Nanobody variants against the divalent-cation tolerance protein CutA

Target, CutA from Alphaproteobacteria: MRKKDNSYILVYVTTDSEIEAIKLTKLVLNNKLAACSNIINGSKSFYWWNNEINESKECIIFFKTNLKNEEKLIEKVIKNHSYDNPCVISIPILKGNETFLSWIDKETKLN

Starting nanobody, numbered sequentially along the chain rather than by an antibody scheme: EVQLVESGGGVVQPGGSLRLSCVASRIDVSKRAMAWYRQTPGNQRDWLATIKSNGNIVYADSVKGRFTVSRDNAKNTVYLQMNSLRPEDTALYYCRDMRGNYWGQGTLVTVSS

Predicted structure:
């Protein structure tokens, strides 16, 4: 089944700090690239580095938007992110309540 | 093994300027995302700015327009130029290599009125 242009997505982003997460949130919302975001502070991140598992503290952002904004949102976040290779990934929303999904379209319209 | 040494901190009047240096050893600052943070007593370290390996710079909104990051690859050094300093900029300032999660020891900046 083909995706429609107005399918809905979450965009998952990790940041080094809440200060950065808030900055990226405002940038994305002011450009109408997402309807809203959730910021989860205090995430523990584990990853391989120098053949060891390392731990760090990060923030998670979930942006709620439609698929047509996906590419621009990802590009905007990467350009303004403090990491050389940030995690900015799209997660499809299979279903949601229609009034909320329609609200996403409303809040991401330019003009 | 990796060492980052901050310097250039001191006492300065409100409205004044100060330039911090971060000299790196055993890493190449031109190939790393290097960042500046600051910390007041009892608080977390606050991210201020990052110069990415490709040369792009990202600033926290609180310092944008007042602080400038640069680097000198020949000296393996990253700089933080701080202008229009305010009493709330008083903090211990740290340099960080983001990839290797290495931190310096910090340099104290005091803005006294």
């Amino acid at each position: 089944m083909r995706k429609k242009d107005n399918s809905y997505i979450l965009v998952y982003v990790t940041t080094d700090s809440e200060i950065e997460a808030i900055k990226l949130t405002k940038l994305v919302l002011n450009n109408k690239l997402a309807a809203c975001s959730n910021i989860i502070n205090g995430s523990k991140s584990f990853y391989w580095w120098n053949n060891e598992i390392n731990e760090s503290k990060e923030c998670i952002i979930f942006f709620k938007t439609n698929l047509k904004n996906e590419e621009k949102l990802i590009e905007k976040v990467i350009k303004n992110h403090s990491y050389d290779n940030p995690c900015v990934i799209s997660i499809p929303i299979l279903k949601g309540n229609e009034t909320f999904l329609s609200w996403i379209d409303k809040e991401t319209k330019l003009n | 093994e990796v060492q980052l040494v901050e310097s250039g901190g001191g006492v300065v009047q409100p409205g004044g300027s100060l330039r911090l240096s971060c000299v790196a050893s055993r890493i190449d600052v031109s190939k790393r995302a290097m960042a500046w943070y600051r910390q007041t007593p009892g608080n977390q370290r606050d991210w201020l700015a990052t110069i990415k390996s490709n040369g792009n710079i990202v600033y926290a909104d609180s310092v944008k327009g007042r602080f400038t990051v640069s680097r000198d690859n020949a000296k393996n050094t990253v700089y933080l130029q701080m202008n229009s300093l305010r009493p709330e900029d008083t903090a211990l300032y740290y340099c960080r290599d983001m990839r290797g999660n290495y931190w310096g020891q910090g340099t104290l900046v005091t803005v006294s009125s």

All structures and binding outcomes here came from computed predictions of the interface, and none was measured.

1. The swap A33T, in CDR1, gave a large predicted loss against the starting design, which served as the baseline. The binder's Ala33 had only grazed the target's Ser82 and Asp84, and with threonine there the nanobody could not be placed reliably. Threonine branches right next to the backbone and brings a hydroxyl that needs a partner, so it may have been a poor fit for the space that a methyl group had occupied.

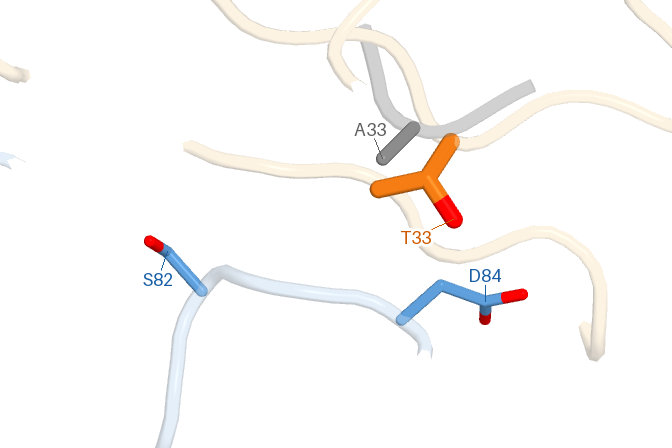
A33T is shown beside the target's Ser82 and Asp84, with the old side chain in gray, the new one in orange and target residues in blue. The close-ups each come from a single predicted structure, whose polar contacts are dashed; the text follows the consensus of the predictions, so the two can differ.

2. R99N, in CDR3, was predicted to be tolerated, with no real change in rank, and was not kept. Like the arginine before it, the binder's Asn99 rested against the target's Trp49, and it added a backbone hydrogen bond to that residue. Elsewhere, the binder's Asn56 bonded to the backbone of the target's Lys79, while the binder's Trp47 left the target's Ile19. At this stage, position 99 apparently did not need a long, charged side chain.

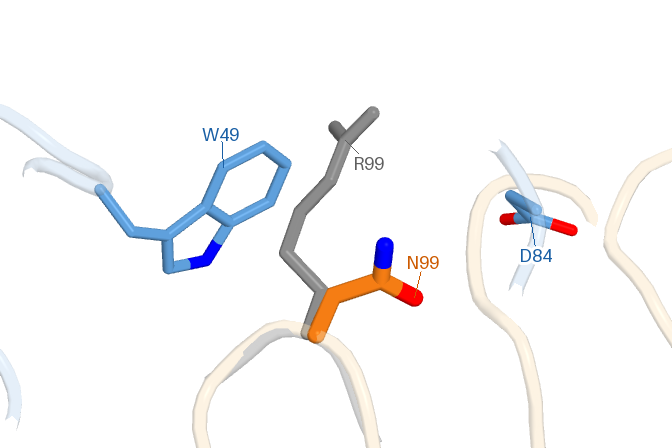
R99N is shown with the target's Trp49 and Asp84.

3. With S53W, in CDR2, the variant ranked lower. The binder's Ser53 had hydrogen-bonded to the target's Asp84 through both its backbone and its side chain. Tryptophan preserved the backbone bond but merely lay against the aspartate with its ring. A carboxylate is probably better served by a small hydroxyl donor than by a broad, mostly nonpolar surface.

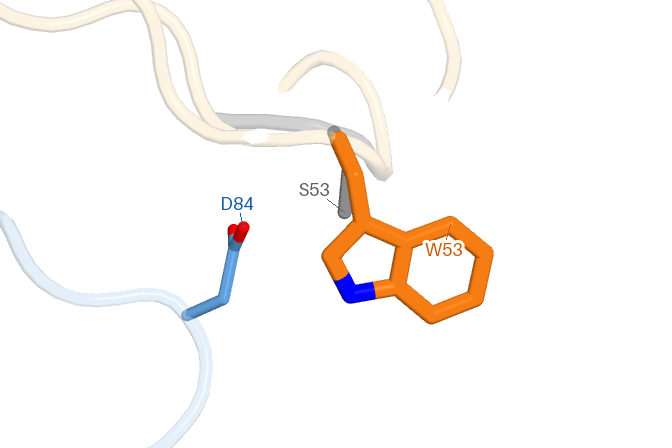
S53W is shown with the target's Asp84.

4. T50I, also in CDR2, was predicted to be severely damaging. The binder's Thr50 had sat against the target's Ser82, whereas the isoleucine variant had no dependable docked position. Isoleucine keeps threonine's branching but is larger and lacks the hydroxyl. Either added bulk or lost polarity could have been responsible, and this swap did not separate the two.

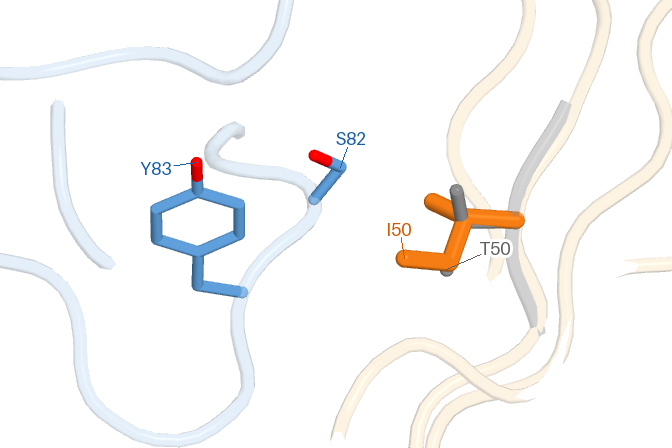
T50I is overlaid on the baseline's pose, near the target's Ser82 and Tyr83.

5. A large predicted loss followed K52P in CDR2. The binder's Lys52 had hydrogen-bonded to the backbone of the target's Ile78 and His81, at the end of a helix, where exposed carbonyl oxygens are natural partners for an ammonium group. The proline variant yielded no trustworthy complex. Proline cannot donate those bonds and also restricts the backbone, so it may have both removed an anchor and distorted the loop.

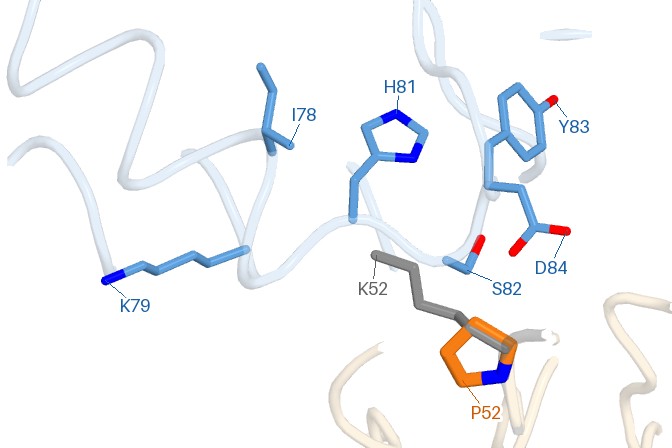
K52P is overlaid on the baseline's pose, with the target's Ile78, Lys79, His81, Ser82, Tyr83 and Asp84.

6. Combining R32N in CDR1 with T50L in CDR2 produced a variant that ranked far lower. The binder's Arg32 had only brushed the target's Asp84, while Thr50 had been in close contact with the target's Ser82. After the swaps, the binding pose was uncertain. The earlier result with isoleucine made another large hydrophobic residue at position 50 the likelier cause, though the pair alone could not establish that.

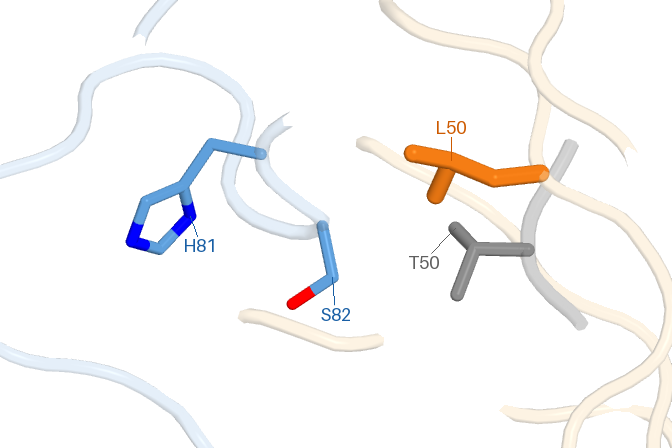
T50L is shown with the target's His81 and Ser82.

7. A33V together with R99S gave a predicted loss. The binder's Val33 pressed against the target's Asp84, which alanine had hardly reached, while Ser99 retained only a faint contact with the target's Trp49. The binder's Lys52 also lost its hydrogen bond to the backbone of the target's Ile78. Nonpolar bulk beside a carboxylate and reduced cover over the tryptophan were both plausible costs. Since this variant still docked, branching at position 33 did not by itself rule out a pose.

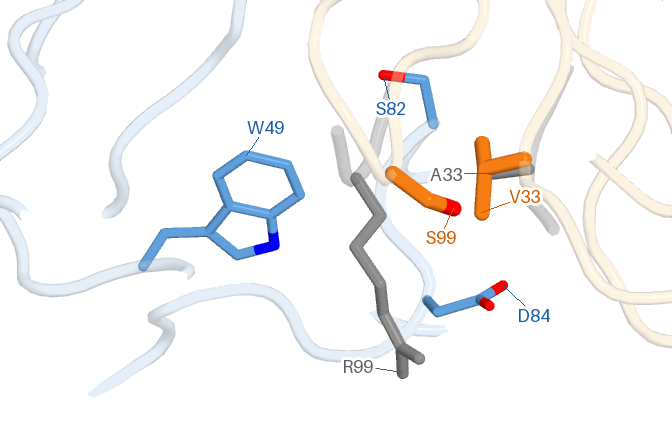
R99S and A33V are shown with the target's Trp49, Ser82 and Asp84.

8. V58L in CDR2 and M98L in CDR3 together were predicted to be advantageous, and this variant became the baseline. The binder's Val58 had touched the target's Asn80, and the longer leucine reached His81 and Ser82 as well. Leu98 kept methionine's contact with the target's Asp16 but leaned on Ser82 in place of Tyr83. The binder's Trp47 gave up its own contact with Ser82. New polar links also appeared: the binder's Thr50 hydrogen-bonded to the target's Ser82, its Asp61 formed a salt bridge with the target's Lys23, and its Arg99 made a backbone bond to the target's Tyr47. The leucines may have seated the whole interface better, but neither could be credited individually.

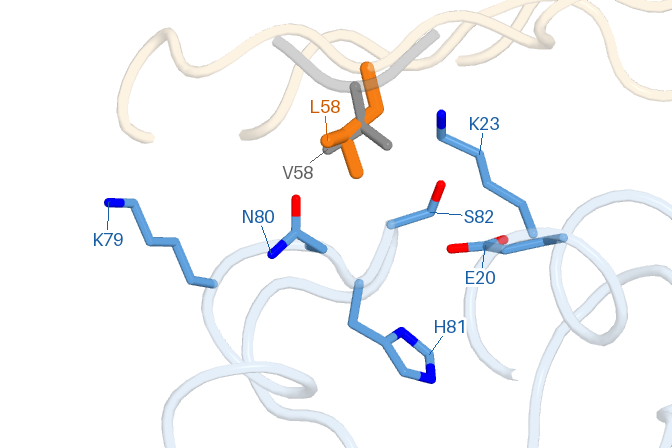
V58L is shown with the target's Glu20, Lys23, Lys79, Asn80, His81 and Ser82.

9. The variant carrying A33T and R99L ranked far below the new baseline. In that baseline, the binder's Arg99 lay against the target's Tyr47, Trp49 and Tyr83, formed a salt bridge with Glu58, hydrogen-bonded to Tyr83, and made backbone bonds to Tyr47 and Asn54. Ala33 still only skimmed the target's Ser82 and Asp84. No convincing pose emerged after the swaps. Leucine could not have supplied arginine's polar side-chain contacts, but A33T had already caused a large predicted loss alone, so the cost of R99L remained unknown.

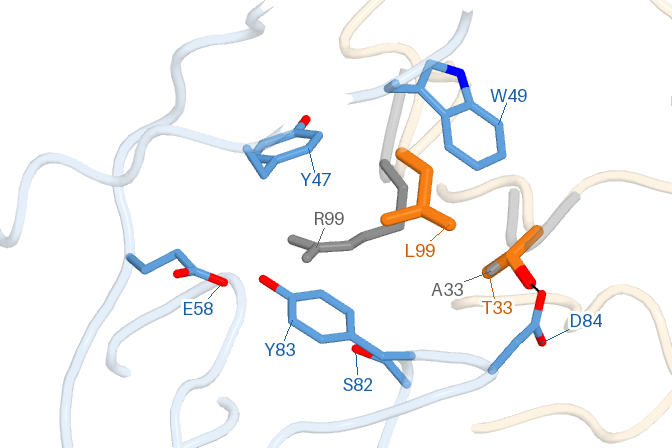
R99L and A33T are shown with the target's Tyr47, Trp49, Glu58, Ser82, Tyr83 and Asp84.

10. T50I paired with L98A was predicted to be highly damaging. The binder's Ile50 still touched the target's Ser82 but could not make threonine's hydrogen bond. Ala98 lost leucine's contact with the target's Asp16 and scarcely reached Ser82 and Tyr83. The binder's Trp47 also came away from the target's Ile19 and Glu20, and its Lys52 no longer rested on Ser82. New contacts, from the binder's Ala33 to the target's Asp84 and from its Asp97 to the target's Trp49, evidently did not compensate. The fit around Ser82 seemed to have loosened, although the earlier T50I result meant that alanine need not have been the cause.

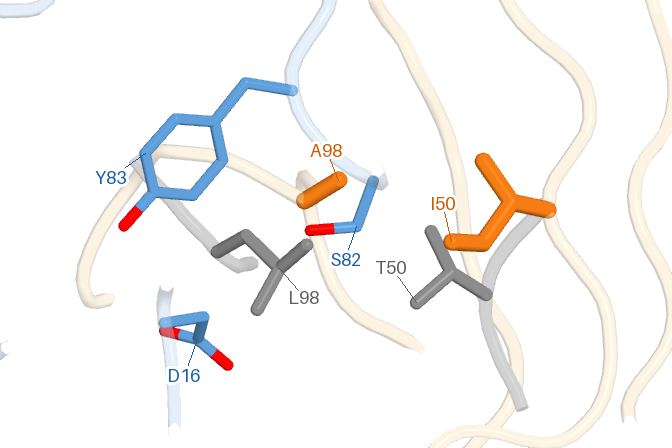
L98A and T50I are shown with the target's Asp16, Ser82 and Tyr83.

11. N101G, in CDR3, brought a predicted gain and was carried into the baseline alongside V58L and M98L. The binder's Asn101 had hydrogen-bonded to the backbone of the target's Glu55, whereas glycine made only a glancing contact with the target's Tyr47. The binder's Tyr37 gained contact with the target's Ser17, and its Leu58 slipped off the target's Ser82. These contacts did not readily explain the gain. Glycine's backbone freedom may have let CDR3 settle with less strain.

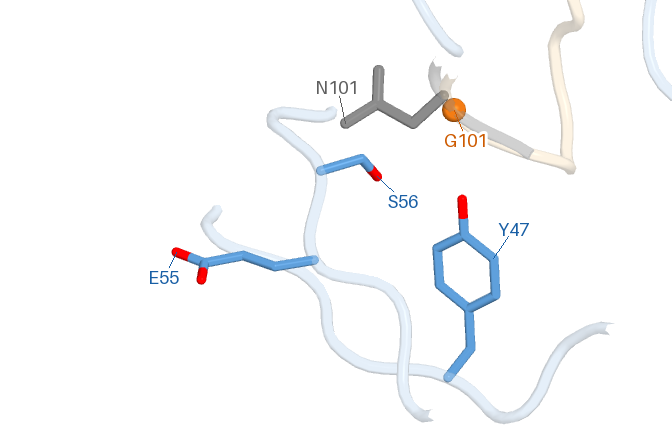
N101G is shown with the target's Tyr47, Glu55 and Ser56.

12. R32N on its own left the rank essentially unchanged and was not kept. The binder's Arg32 had lightly touched the target's Trp49, Asn50 and Asp84, and asparagine retained only the slight contact with Asp84. The binder's Tyr102 came to rest on the target's Trp49. Meanwhile its Arg99 lost the packing against the target's Tyr47, the backbone bond to Asn54 and the salt bridge with Glu58, so those contacts appeared dispensable here. The result also strengthened the case that T50L had driven the predicted loss in variant 6, though the baseline had since changed.

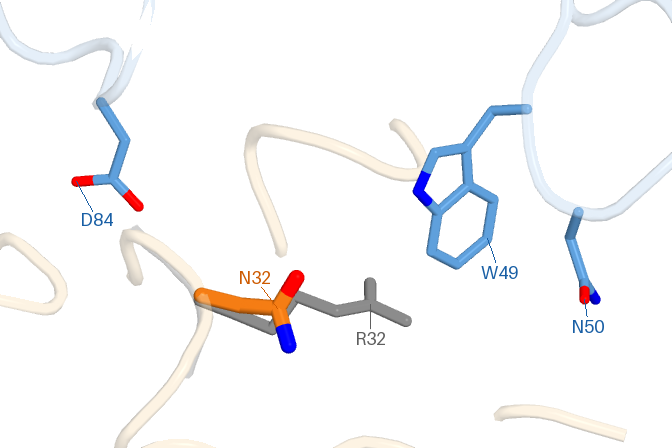
R32N is shown with the target's Trp49, Asn50 and Asp84.

13. G100L, in CDR3, ranked lower than the baseline. The binder's Gly100 had made a backbone hydrogen bond to the target's Asn54. Leucine bonded through its backbone to the target's Tyr47 instead and laid its side chain on Trp49. The binder's neighboring Arg99 lost its backbone bonds to Tyr47 and Asn54, along with its packing against Tyr47. Adding a side chain seemed to have shifted the loop along the target's strands, at a cost that the new hydrophobic contact did not repay.

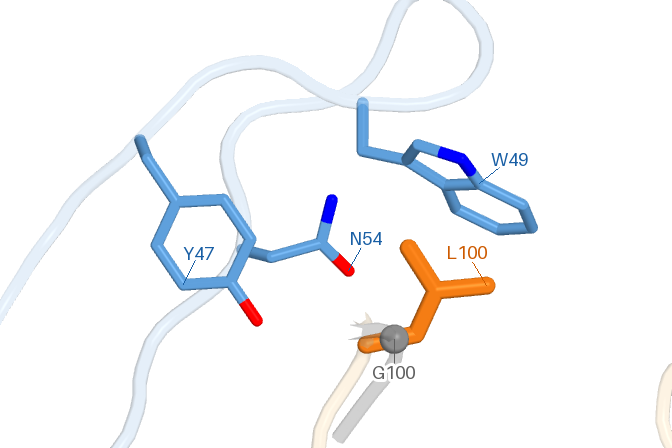
G100L is shown with the target's Tyr47, Trp49 and Asn54.

14. For T50M with R99D, the prediction was a large loss. The binder's Thr50 had hydrogen-bonded to the target's Ser82, and its Arg99 had lain among the target's aromatic residues while pairing with Glu58. The variant could not be docked with any certainty. Methionine was again a larger residue without a hydroxyl at position 50, and aspartate would have brought negative charge toward an acidic site. Either swap might have been enough.

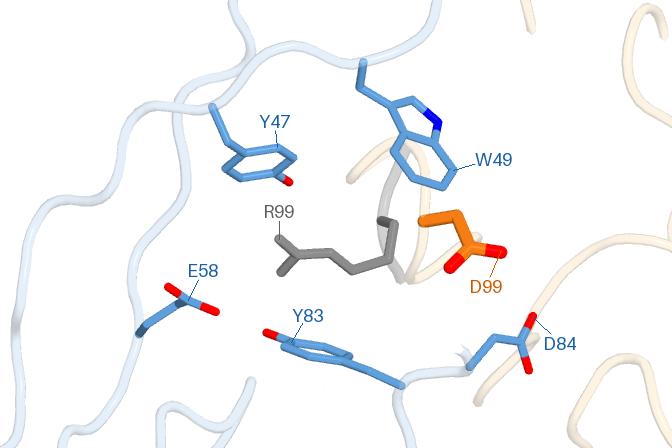
R99D is overlaid on the baseline's pose, with the target's Tyr47, Trp49, Glu58, Tyr83 and Asp84.

15. I57L, in CDR2, was predicted to be neutral, and the baseline stood. Neither isoleucine nor leucine at this binder position made lasting contact with the target. The adjacent Leu58 regained its contact with the target's Ser82 without moving the rank. A conservative swap outside the contact surface probably had little to act on.

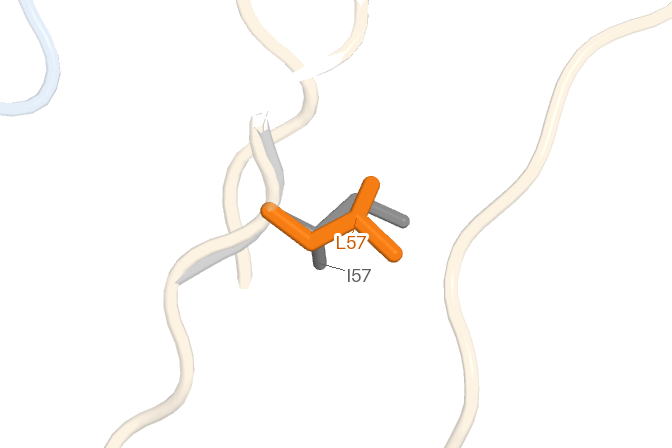
I57L is shown with no target residue close enough to be drawn.

16. K52Y and R99W together ranked far lower. The binder's Lys52 had bonded to the backbone of the target's Ile78 and His81 and rested on Ser82, while its Arg99 had made both packing and polar contacts around the target's Tyr47, Trp49, Glu58 and Tyr83. With the two aromatic replacements, no credible pose was found. Both swaps exchanged a flexible, positively charged side chain for a bulky ring, so lost charge or crowding at either site could have accounted for the result.

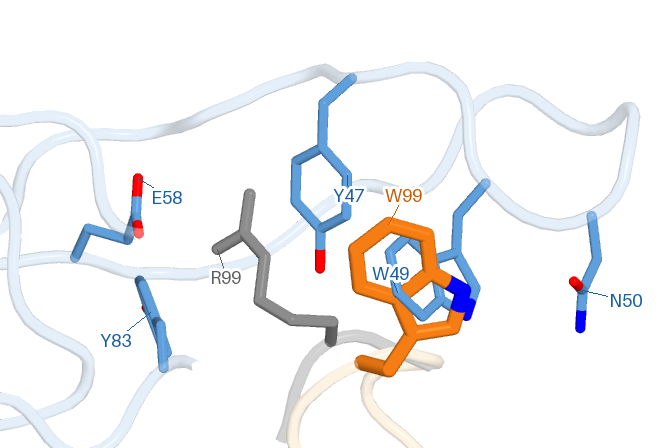
R99W is overlaid on the baseline's pose, with the target's Tyr47, Trp49, Asn50, Glu58 and Tyr83.

17. Y59S, in CDR2, was predicted to be tolerated but offered no gain, and it was not adopted. The binder's Tyr59 had only just reached the target's Lys23, whereas Ser59 hydrogen-bonded to it through the backbone. The aromatic ring apparently contributed little to the interface, and the added bond was not enough to raise the rank.

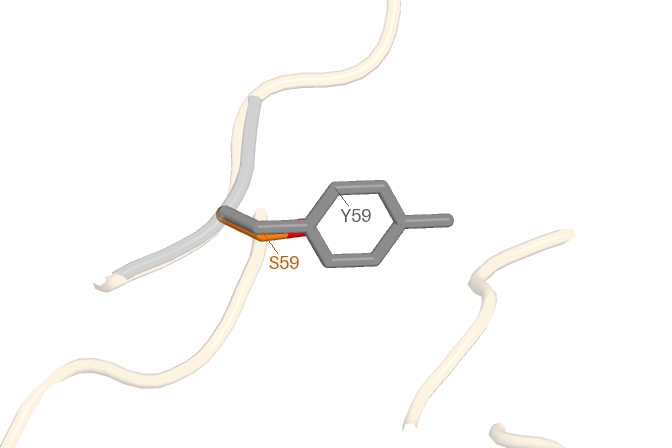
Y59S is shown with no target residue near enough to be drawn.

The best design was variant 11, carrying V58L, M98L and N101G. It ranked far higher than the starting nanobody, although its predicted interface was only moderately confident.

Final nanobody: EVQLVESGGGVVQPGGSLRLSCVASRIDVSKRAMAWYRQTPGNQRDWLATIKSNGNILYADSVKGRFTVSRDNAKNTVYLQMNSLRPEDTALYYCRDLRGGYWGQGTLVTVSS

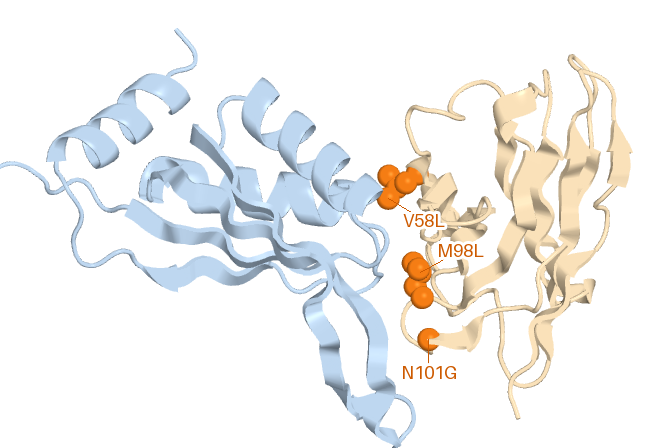
The whole final complex is shown with the target in pale blue, the binder in pale orange and the side chains that differ from the start as orange spheres.

The predictions favored a close, largely polar fit around the target's loop from His81 to Asp84. On the binder, that meant a small Ala33, Thr50 bonding to the target's Ser82, Ser53 bonding to its Asp84, and Lys52 reaching the backbone of its Ile78 and His81. Leucines at binder positions 58 and 98 were favored as a pair, the first covering the target's Asn80 and His81 and the second its Asp16, Ser82 and Tyr83.

In CDR3, the predictions favored glycine at binder positions 100 and 101. Arg99 fitted the target's patch of Tyr47, Trp49, Tyr83 and Glu58, though asparagine did about as well in the starting design. The binder's Tyr37 and Arg96 engaged the target's Asp16, and its Gln44, Asp46, Trp47 and Asp61 met the target's helix from Glu18 to Lys23, but none of these was tested by a swap. Binder positions 32, 57 and 59 each accepted the replacement tried alone there.

The predictions argued against larger hydrophobic residues at binder position 50, threonine at 33, proline at 52, tryptophan at 53 and leucine at 100. Valine at 33, tyrosine at 52, alanine at 98, and serine, leucine, aspartate or tryptophan at 99 appeared only in lower-ranking pairs, so the case against each was less certain.